Side-chain choices for a minibinder against an HTH cro/C1-type domain-containing protein

The starting design is a 78-residue, four-helix minibinder against an HTH cro/C1-type domain-containing protein. Its second helix lies along the target's C-terminal helices, supported by helices 1 and 4, while helix 3 reaches the target's N-terminal portion.

Target sequence: MRTNDEIITVIKTTLKEQNMSLSELARRVGMAKSAVSRYLNLTREFPLNRAEDFAKALHISTEYLLGFEENEQEQPEQDTIAAHFDKEDLTDEEKQEVEDFINYLKSKRK

Starting design: PSVEEEAEEAEKYFDRLPPRVKRVFARYAEWVLKDVEGVSYFELVRLFKKYGWKKAKSLDERAEVFKKVAAELIKLSQ

Here is the predicted structure of the unmutated complex.
Amino acid sequence: MRTNDEIITVIKTTLKEQNMSLSELARRVGMAKSAVSRYLNLTREFPLNRAEDFAKALHISTEYLLGFEENEQEQPEQDTIAAHFDKEDLTDEEKQEVEDFINYLKSKRK
Amino acid sequence: PSVEEEAEEAEKYFDRLPPRVKRVFARYAEWVLKDVEGVSYFELVRLFKKYGWKKAKSLDERAEVFKKVAAELIKLSQ
């Protein structure tokens, strides 16, 4: 996951790559230009509850902007947890422990 | 049992897992917790930040963060 400064760096880099102005970004996210400027100048903390709007305006995923999905791990094209675990060479017992803990967590969520 | 007690049980359960299993959860933390029944991305980002995911450099440190986030999600359920 990204810090606030890293999120803003991604936004600035993406604006430069797409040749998009601050005014256009502000228009797309539905904010005053001055409000967006404060986020980009780090004088106000980036509003995480608006991250989806910024990601859509920039044509990137929300997960990429926040750095949640783009860690050191490559995402499989199938995007399943089982595909990730195949790379780990776990024993059958270890695989069962993974599944048991995941099911345990699901049983505690309503 | 209270949600606080259930969260403590989850941490104890996680602590008993084999080290290789703990590292798998550390390596795939976001995918695992995203798959747990409609968890909001906003909540996941907030919790990982709260427990210091960015500062956790090793898989062992990240396993500890995963454990804390998973336990916190139990407290927030219901």

The binder covers a hydrophobic face formed by target F85, V98, F101, I102 and L105, and makes salt bridges nearby to target E88, E94 and K106. Every structure and binding effect described here is predicted by computation, not measured.

Trial 1 is W31R+Y41L. Binder W31, in helix 2, rests against target Q75, D79, I81 and H84, and binder Y41, in helix 3, against target E63 and F68. The pair is predicted to be harmless but no improvement, so it is dropped. The arginine keeps only H84, with a hydrogen bond, while the leucine retains the tyrosine's partners. Neither aromatic ring seems essential in this background.

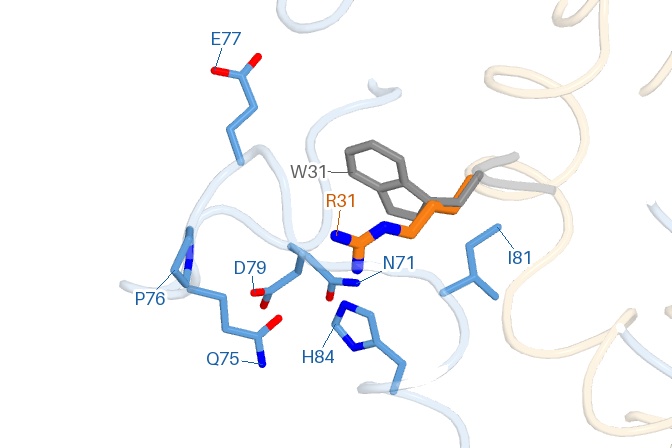
W31R near target Q75, D79, I81 and H84, with the old side chain gray, the new one orange and target residues blue. Each close-up shows one of several predicted models, with close polar atoms joined by dashes; the text follows the consensus of the predictions, so the two can differ.

Trial 2, E30K+W31Y, replaces the same tryptophan and the neighboring glutamate, which touches target F68. Predicted binding is about the same, and neither mutation is kept. The lysine still meets F68, while the tyrosine only grazes target I81 and H84, again suggesting some freedom at binder position 31.

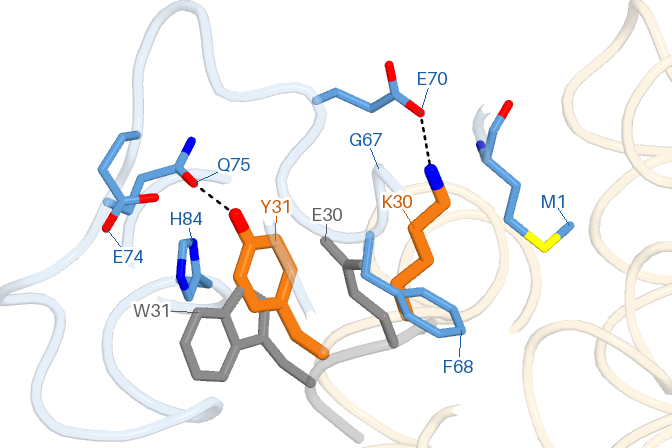
E30K+W31Y, shown with target F68, Q75 and H84.

Trial 3 makes E30K alone, beside target F68. This too is predicted to be neutral and is left behind. The lysine adds hydrogen bonds to the backbone of target G67 and F68, but these may merely replace bonds to water.

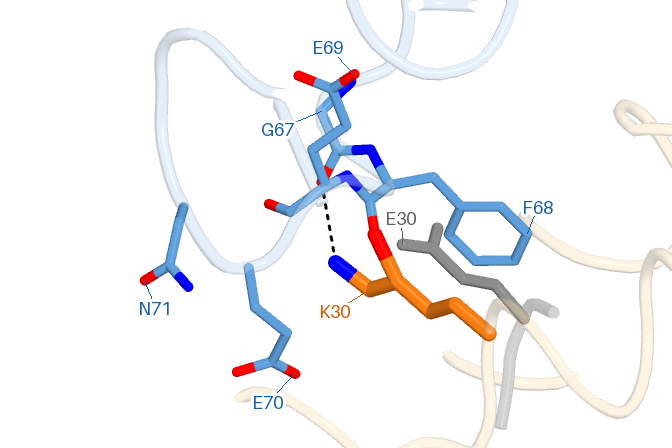
E30K beside target G67, F68 and E69.

Trial 4 changes that glutamate next to target F68 by E30L. The mutation is predicted to stabilize the complex, and this variant becomes the working design. The leucine contacts both E63 and F68 of the target, and binder E37 gains a salt bridge to target R109. Since lysine made no difference, hydrophobic packing is a likelier explanation than removal of the negative charge.

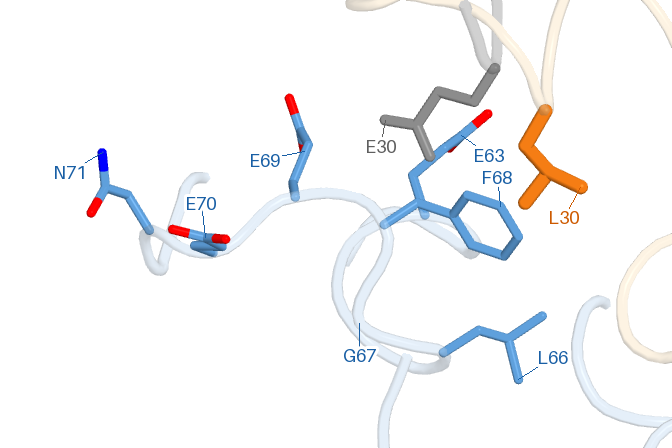
E30L with target E63, L66 and F68.

Trial 5 is F25N, at a helix 2 phenylalanine nestled among target V98, F101 and I102. The variant is predicted to bind far worse and is rejected. It cannot be placed reliably on the target, so its contacts are unknown. A small polar amide probably makes a poor cover for this greasy surface.

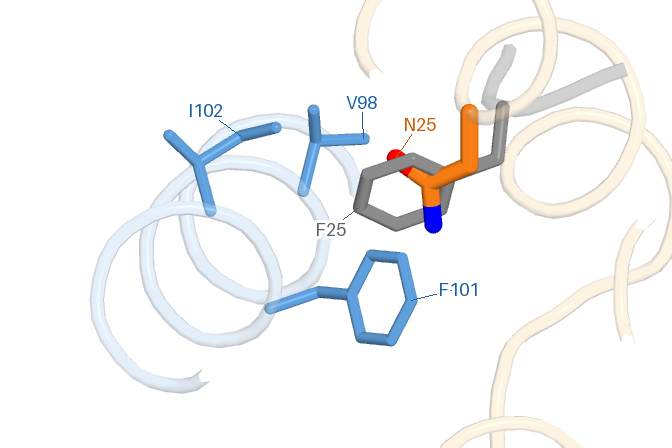
F25N facing target V98, F101 and I102.

Trial 6, E37F, replaces the helix 2 glutamate that now has a salt bridge and a backbone hydrogen bond to target R109. It is predicted to be helpful and joins E30L in the working design. Both polar interactions disappear, and the ring lies against R109. Aromatic rings can stack favorably on arginine, which may be worth more here than the charge pair.

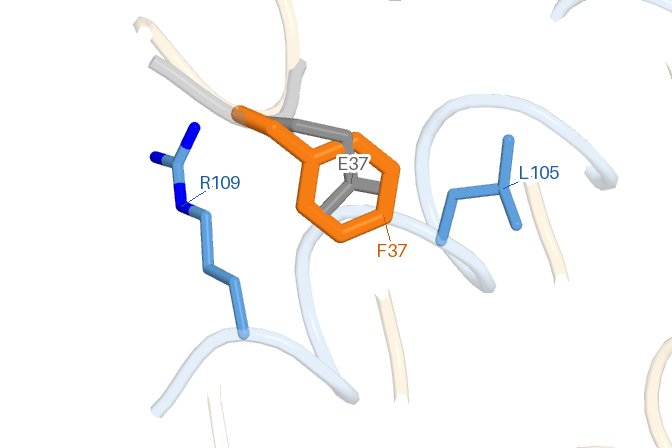
E37F near target L105 and R109.

Trial 7 is F42T+S77W. In helix 3, F42 touches target L48 and bonds through its backbone to target N49; in helix 4, S77 touches target R109. Predicted stability hardly moves, so the working design stands. The threonine trades L48 for another hydrogen bond to N49, and the tryptophan only brushes target K110. Small gains and losses may cancel.

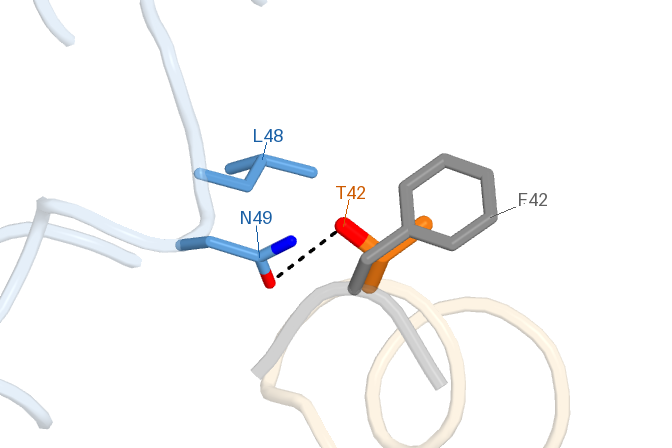
F42T beside target L48 and N49.

Trial 8, V21Y, enlarges a helix 2 valine that sits against target E94, E97 and V98. The mutation is predicted to be harmless, without benefit, and is not retained. The tyrosine keeps those neighbors and hydrogen-bonds to E97, but binder L17 and P18 lose touch with that glutamate, possibly offsetting the gain.

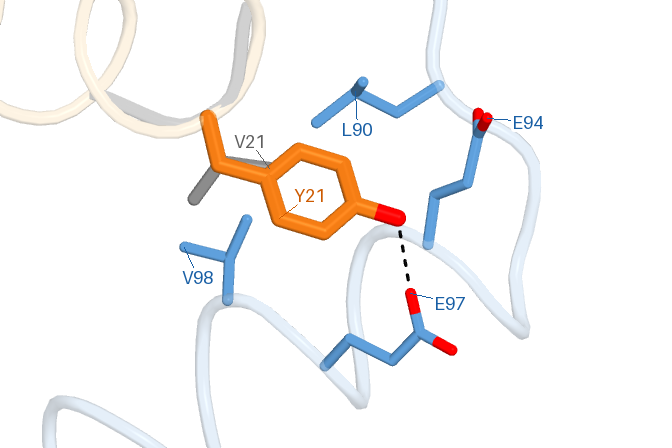
V21Y with target E94, E97 and V98.

Trial 9 combines F25L+Y28N in helix 2. Binder F25 covers target V98, F101 and I102, while binder Y28 contacts target H84, F85 and E88. The variant is predicted to bind better, and both mutations carry forward. The leucine holds F101 and I102, and the asparagine stays on F85 while hydrogen-bonding to target K87 and E88. Binder W31 and V32 now reach target F85 and I102, respectively. Smaller side chains may let the helix settle closer, though neither mutation can be credited alone.

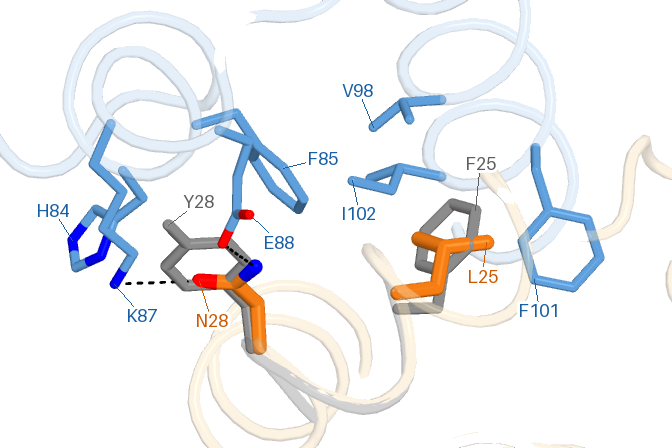
F25L+Y28N among target F85, K87, E88, F101 and I102.

Trial 10 is Y13R+N28H, changing that new asparagine by target K87 and E88, plus a helix 1 tyrosine lying on target F101 and Y104. No appreciable change in binding is predicted, and the pair is set aside. The arginine keeps both aromatic partners, and the histidine bonds to target E88 and the H84 backbone. Each apparently does much of its predecessor's job.

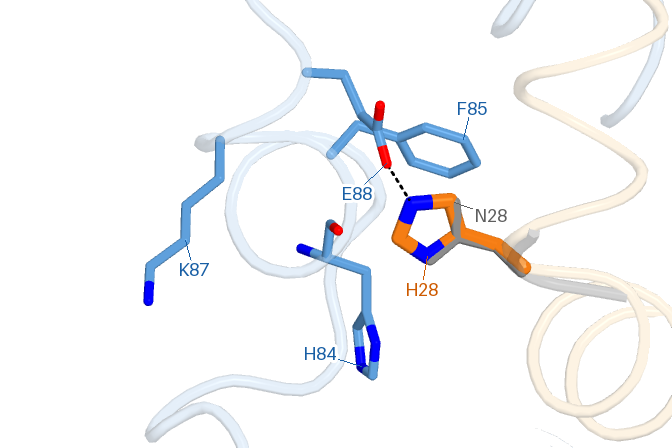
N28H near target H84, F85, K87 and E88.

Trial 11 is F48G+Q78A. Binder F48, in helix 3, leans on target F68, while the binder's terminal Q78 skims target K108 and K110. Together they are predicted to destabilize the complex and are discarded. The glycine loses F68, and the alanine remains peripheral. Swapping a ring for a residue that weakens helices is the likelier cause, although it is not isolated.

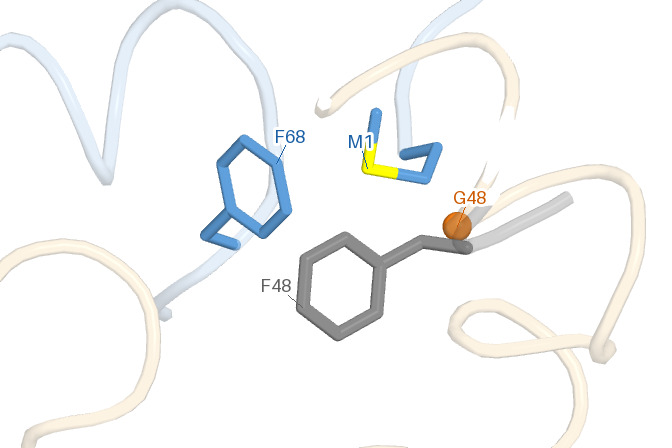
F48G with target M1 and F68.

Trial 12 is W31Y+F42D. Binder W31 now spans target D79, T80, I81, H84 and F85, and the backbone of binder F42 bonds to target N49. This combination is predicted to be harmful and is not kept. The tyrosine finds new hydrogen bonds but loses those to D79 and H84, along with the F85 contact. The aspartate bonds to N49 and puts a charge beside hydrophobic target L48. W31Y was tolerated earlier, so the cost may come from the aspartate or from the tryptophan's broader role in this background.

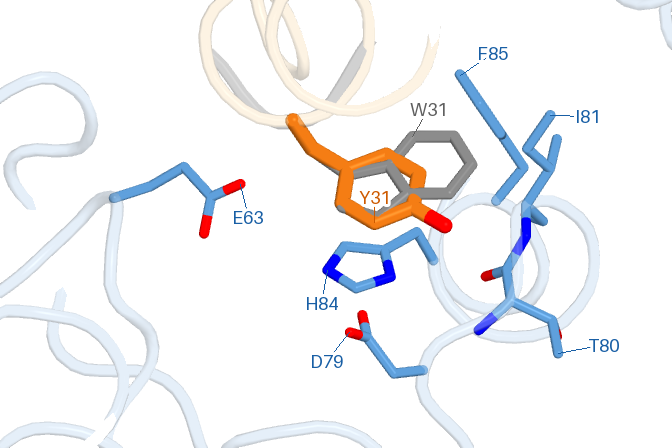
W31Y among target D79, T80, I81, H84 and F85.

Trial 13, V24F+V36F, alters two helix 2 valines, the first against target F85, E88 and L90, the second against target L105 and K106. The pair is predicted to destabilize the complex severely, so both valines stay. The first ring adds target H84 and V98, and the second exchanges L105 for target I102. Meanwhile binder L25 loses I102 and binder N28 loses F85, which suggests that the added bulk displaces useful packing.

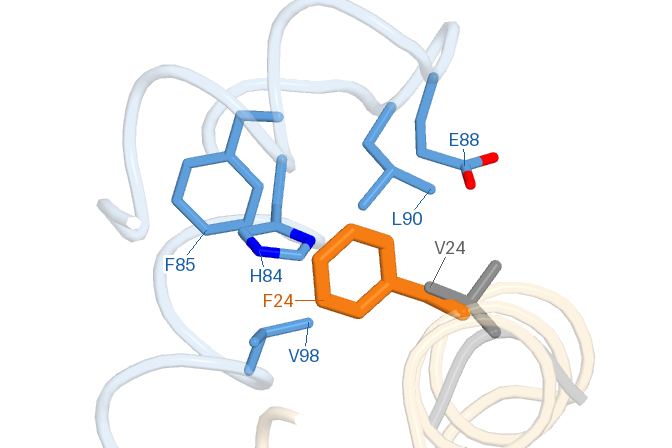
V24F with target F85, E88, L90 and V98.

Trial 14 is Y13M+L25M. Binder Y13 contacts target F101 and Y104, and binder L25 contacts target F101 and I102. These mutations are predicted to be helpful and enter the working design. Binder M13 keeps only Y104, but M25 reaches target F85, V98, F101 and I102. A long, flexible side chain plausibly fills that hydrophobic patch better than leucine, though Y13M may also contribute.

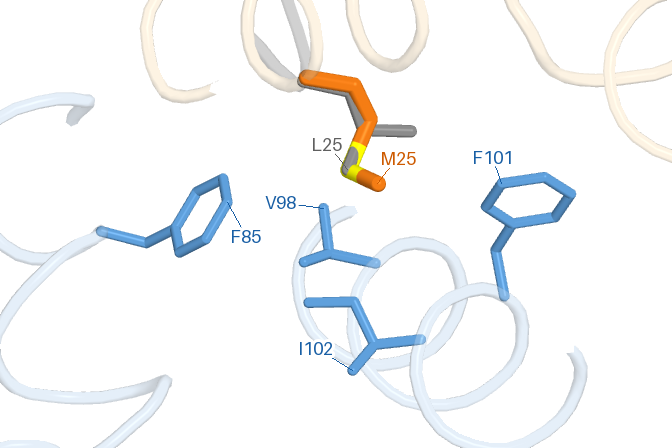
L25M among target F85, V98, F101 and I102.

Trial 15, V45I, adds one carbon to a helix 3 side chain touching target L48 and F68. The variant is predicted to bind worse, and valine remains. Isoleucine has the same partners, but the backbone hydrogen bond from binder F42 to target N49 is lost. The site may be too snug to accept extra volume without shifting the helix.

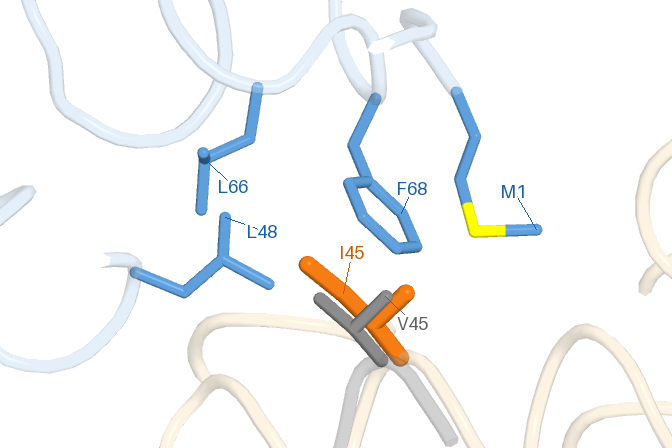
V45I beside target L48, L66 and F68.

Trial 16 is V32W, where helix 2 meets target F85 and I102. It is predicted to be very harmful and is dropped. The tryptophan additionally reaches target I81 and V98, while hydrogen bonds from binder A10 to target Y104 and from binder R20 to target E88 vanish. The large ring probably wedges the surrounding interface out of position.

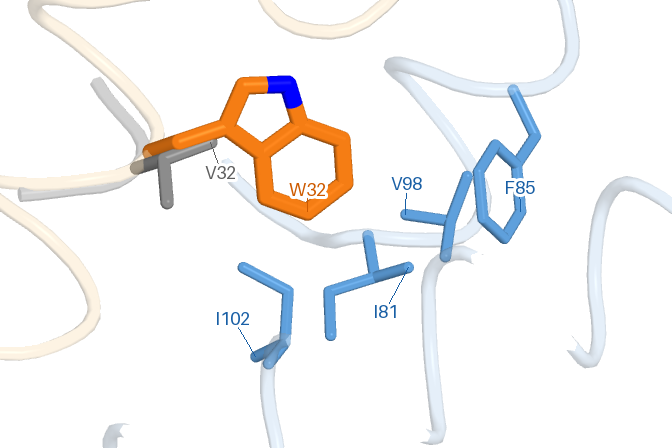
V32W with target I81, F85, V98 and I102.

Trial 17 is R27M+Y41Q. Binder R27, in helix 2, forms a salt bridge with target E88, and binder Y41 now lies on target E52 and T62. This variant is predicted to bind much worse, leaving the working design unchanged. The methionine cannot make the salt bridge, and the glutamine keeps only E52. Leucine was tolerated at position 41, which points toward the lost charge, but glutamine is more polar and the background differs, so either mutation could be responsible.

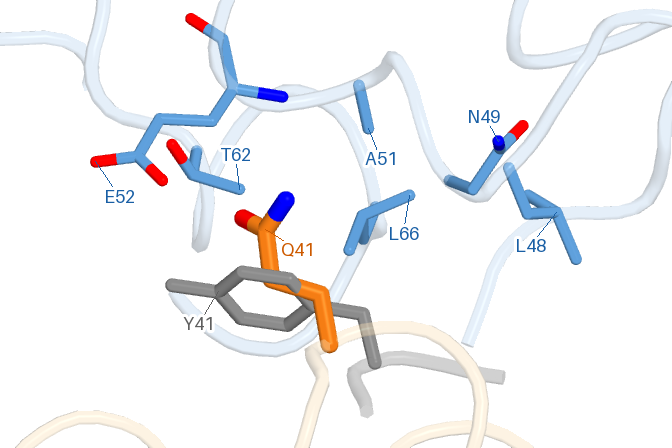
Y41Q near target L48, E52 and T62.

The best design in the series is the one from trial 14. It differs from the start by Y13M+F25M+Y28N+E30L+E37F and is predicted to bind far better.

Final design: PSVEEEAEEAEKMFDRLPPRVKRVMARNALWVLKDVFGVSYFELVRLFKKYGWKKAKSLDERAEVFKKVAAELIKLSQ

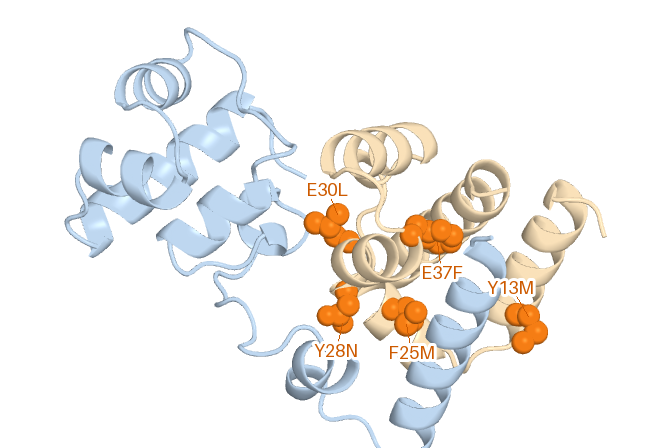
The whole final complex, with the target pale blue, the binder pale orange and side chains that differ from the start as orange spheres.

The predictions favor a binder whose helix 2 carries the interface with closely fitted hydrophobic side chains. Position 25 wants a nonpolar residue against target V98, F101 and I102, with methionine in the best design. Leucine suits position 30 beside target F68, and phenylalanine suits position 37 against target R109. Polar groups line the edge: binder R20 and R27 pair with target E94 and E88, and position 28 supplies a hydrogen bond to E88. On helix 3, the predictions favor keeping V45 and F48 against target F68. Binder positions 13 and 21 appear more forgiving.

The predictions argue against a small polar residue at binder position 25 and extra bulk at 32 or 45. From paired mutations, they also caution against enlarging 24 and 36, and against F48G+Q78A, W31Y+F42D and R27M+Y41Q. Touching more of this target does not by itself improve predicted binding; the side chain apparently has to fit without disturbing the contacts that matter around it.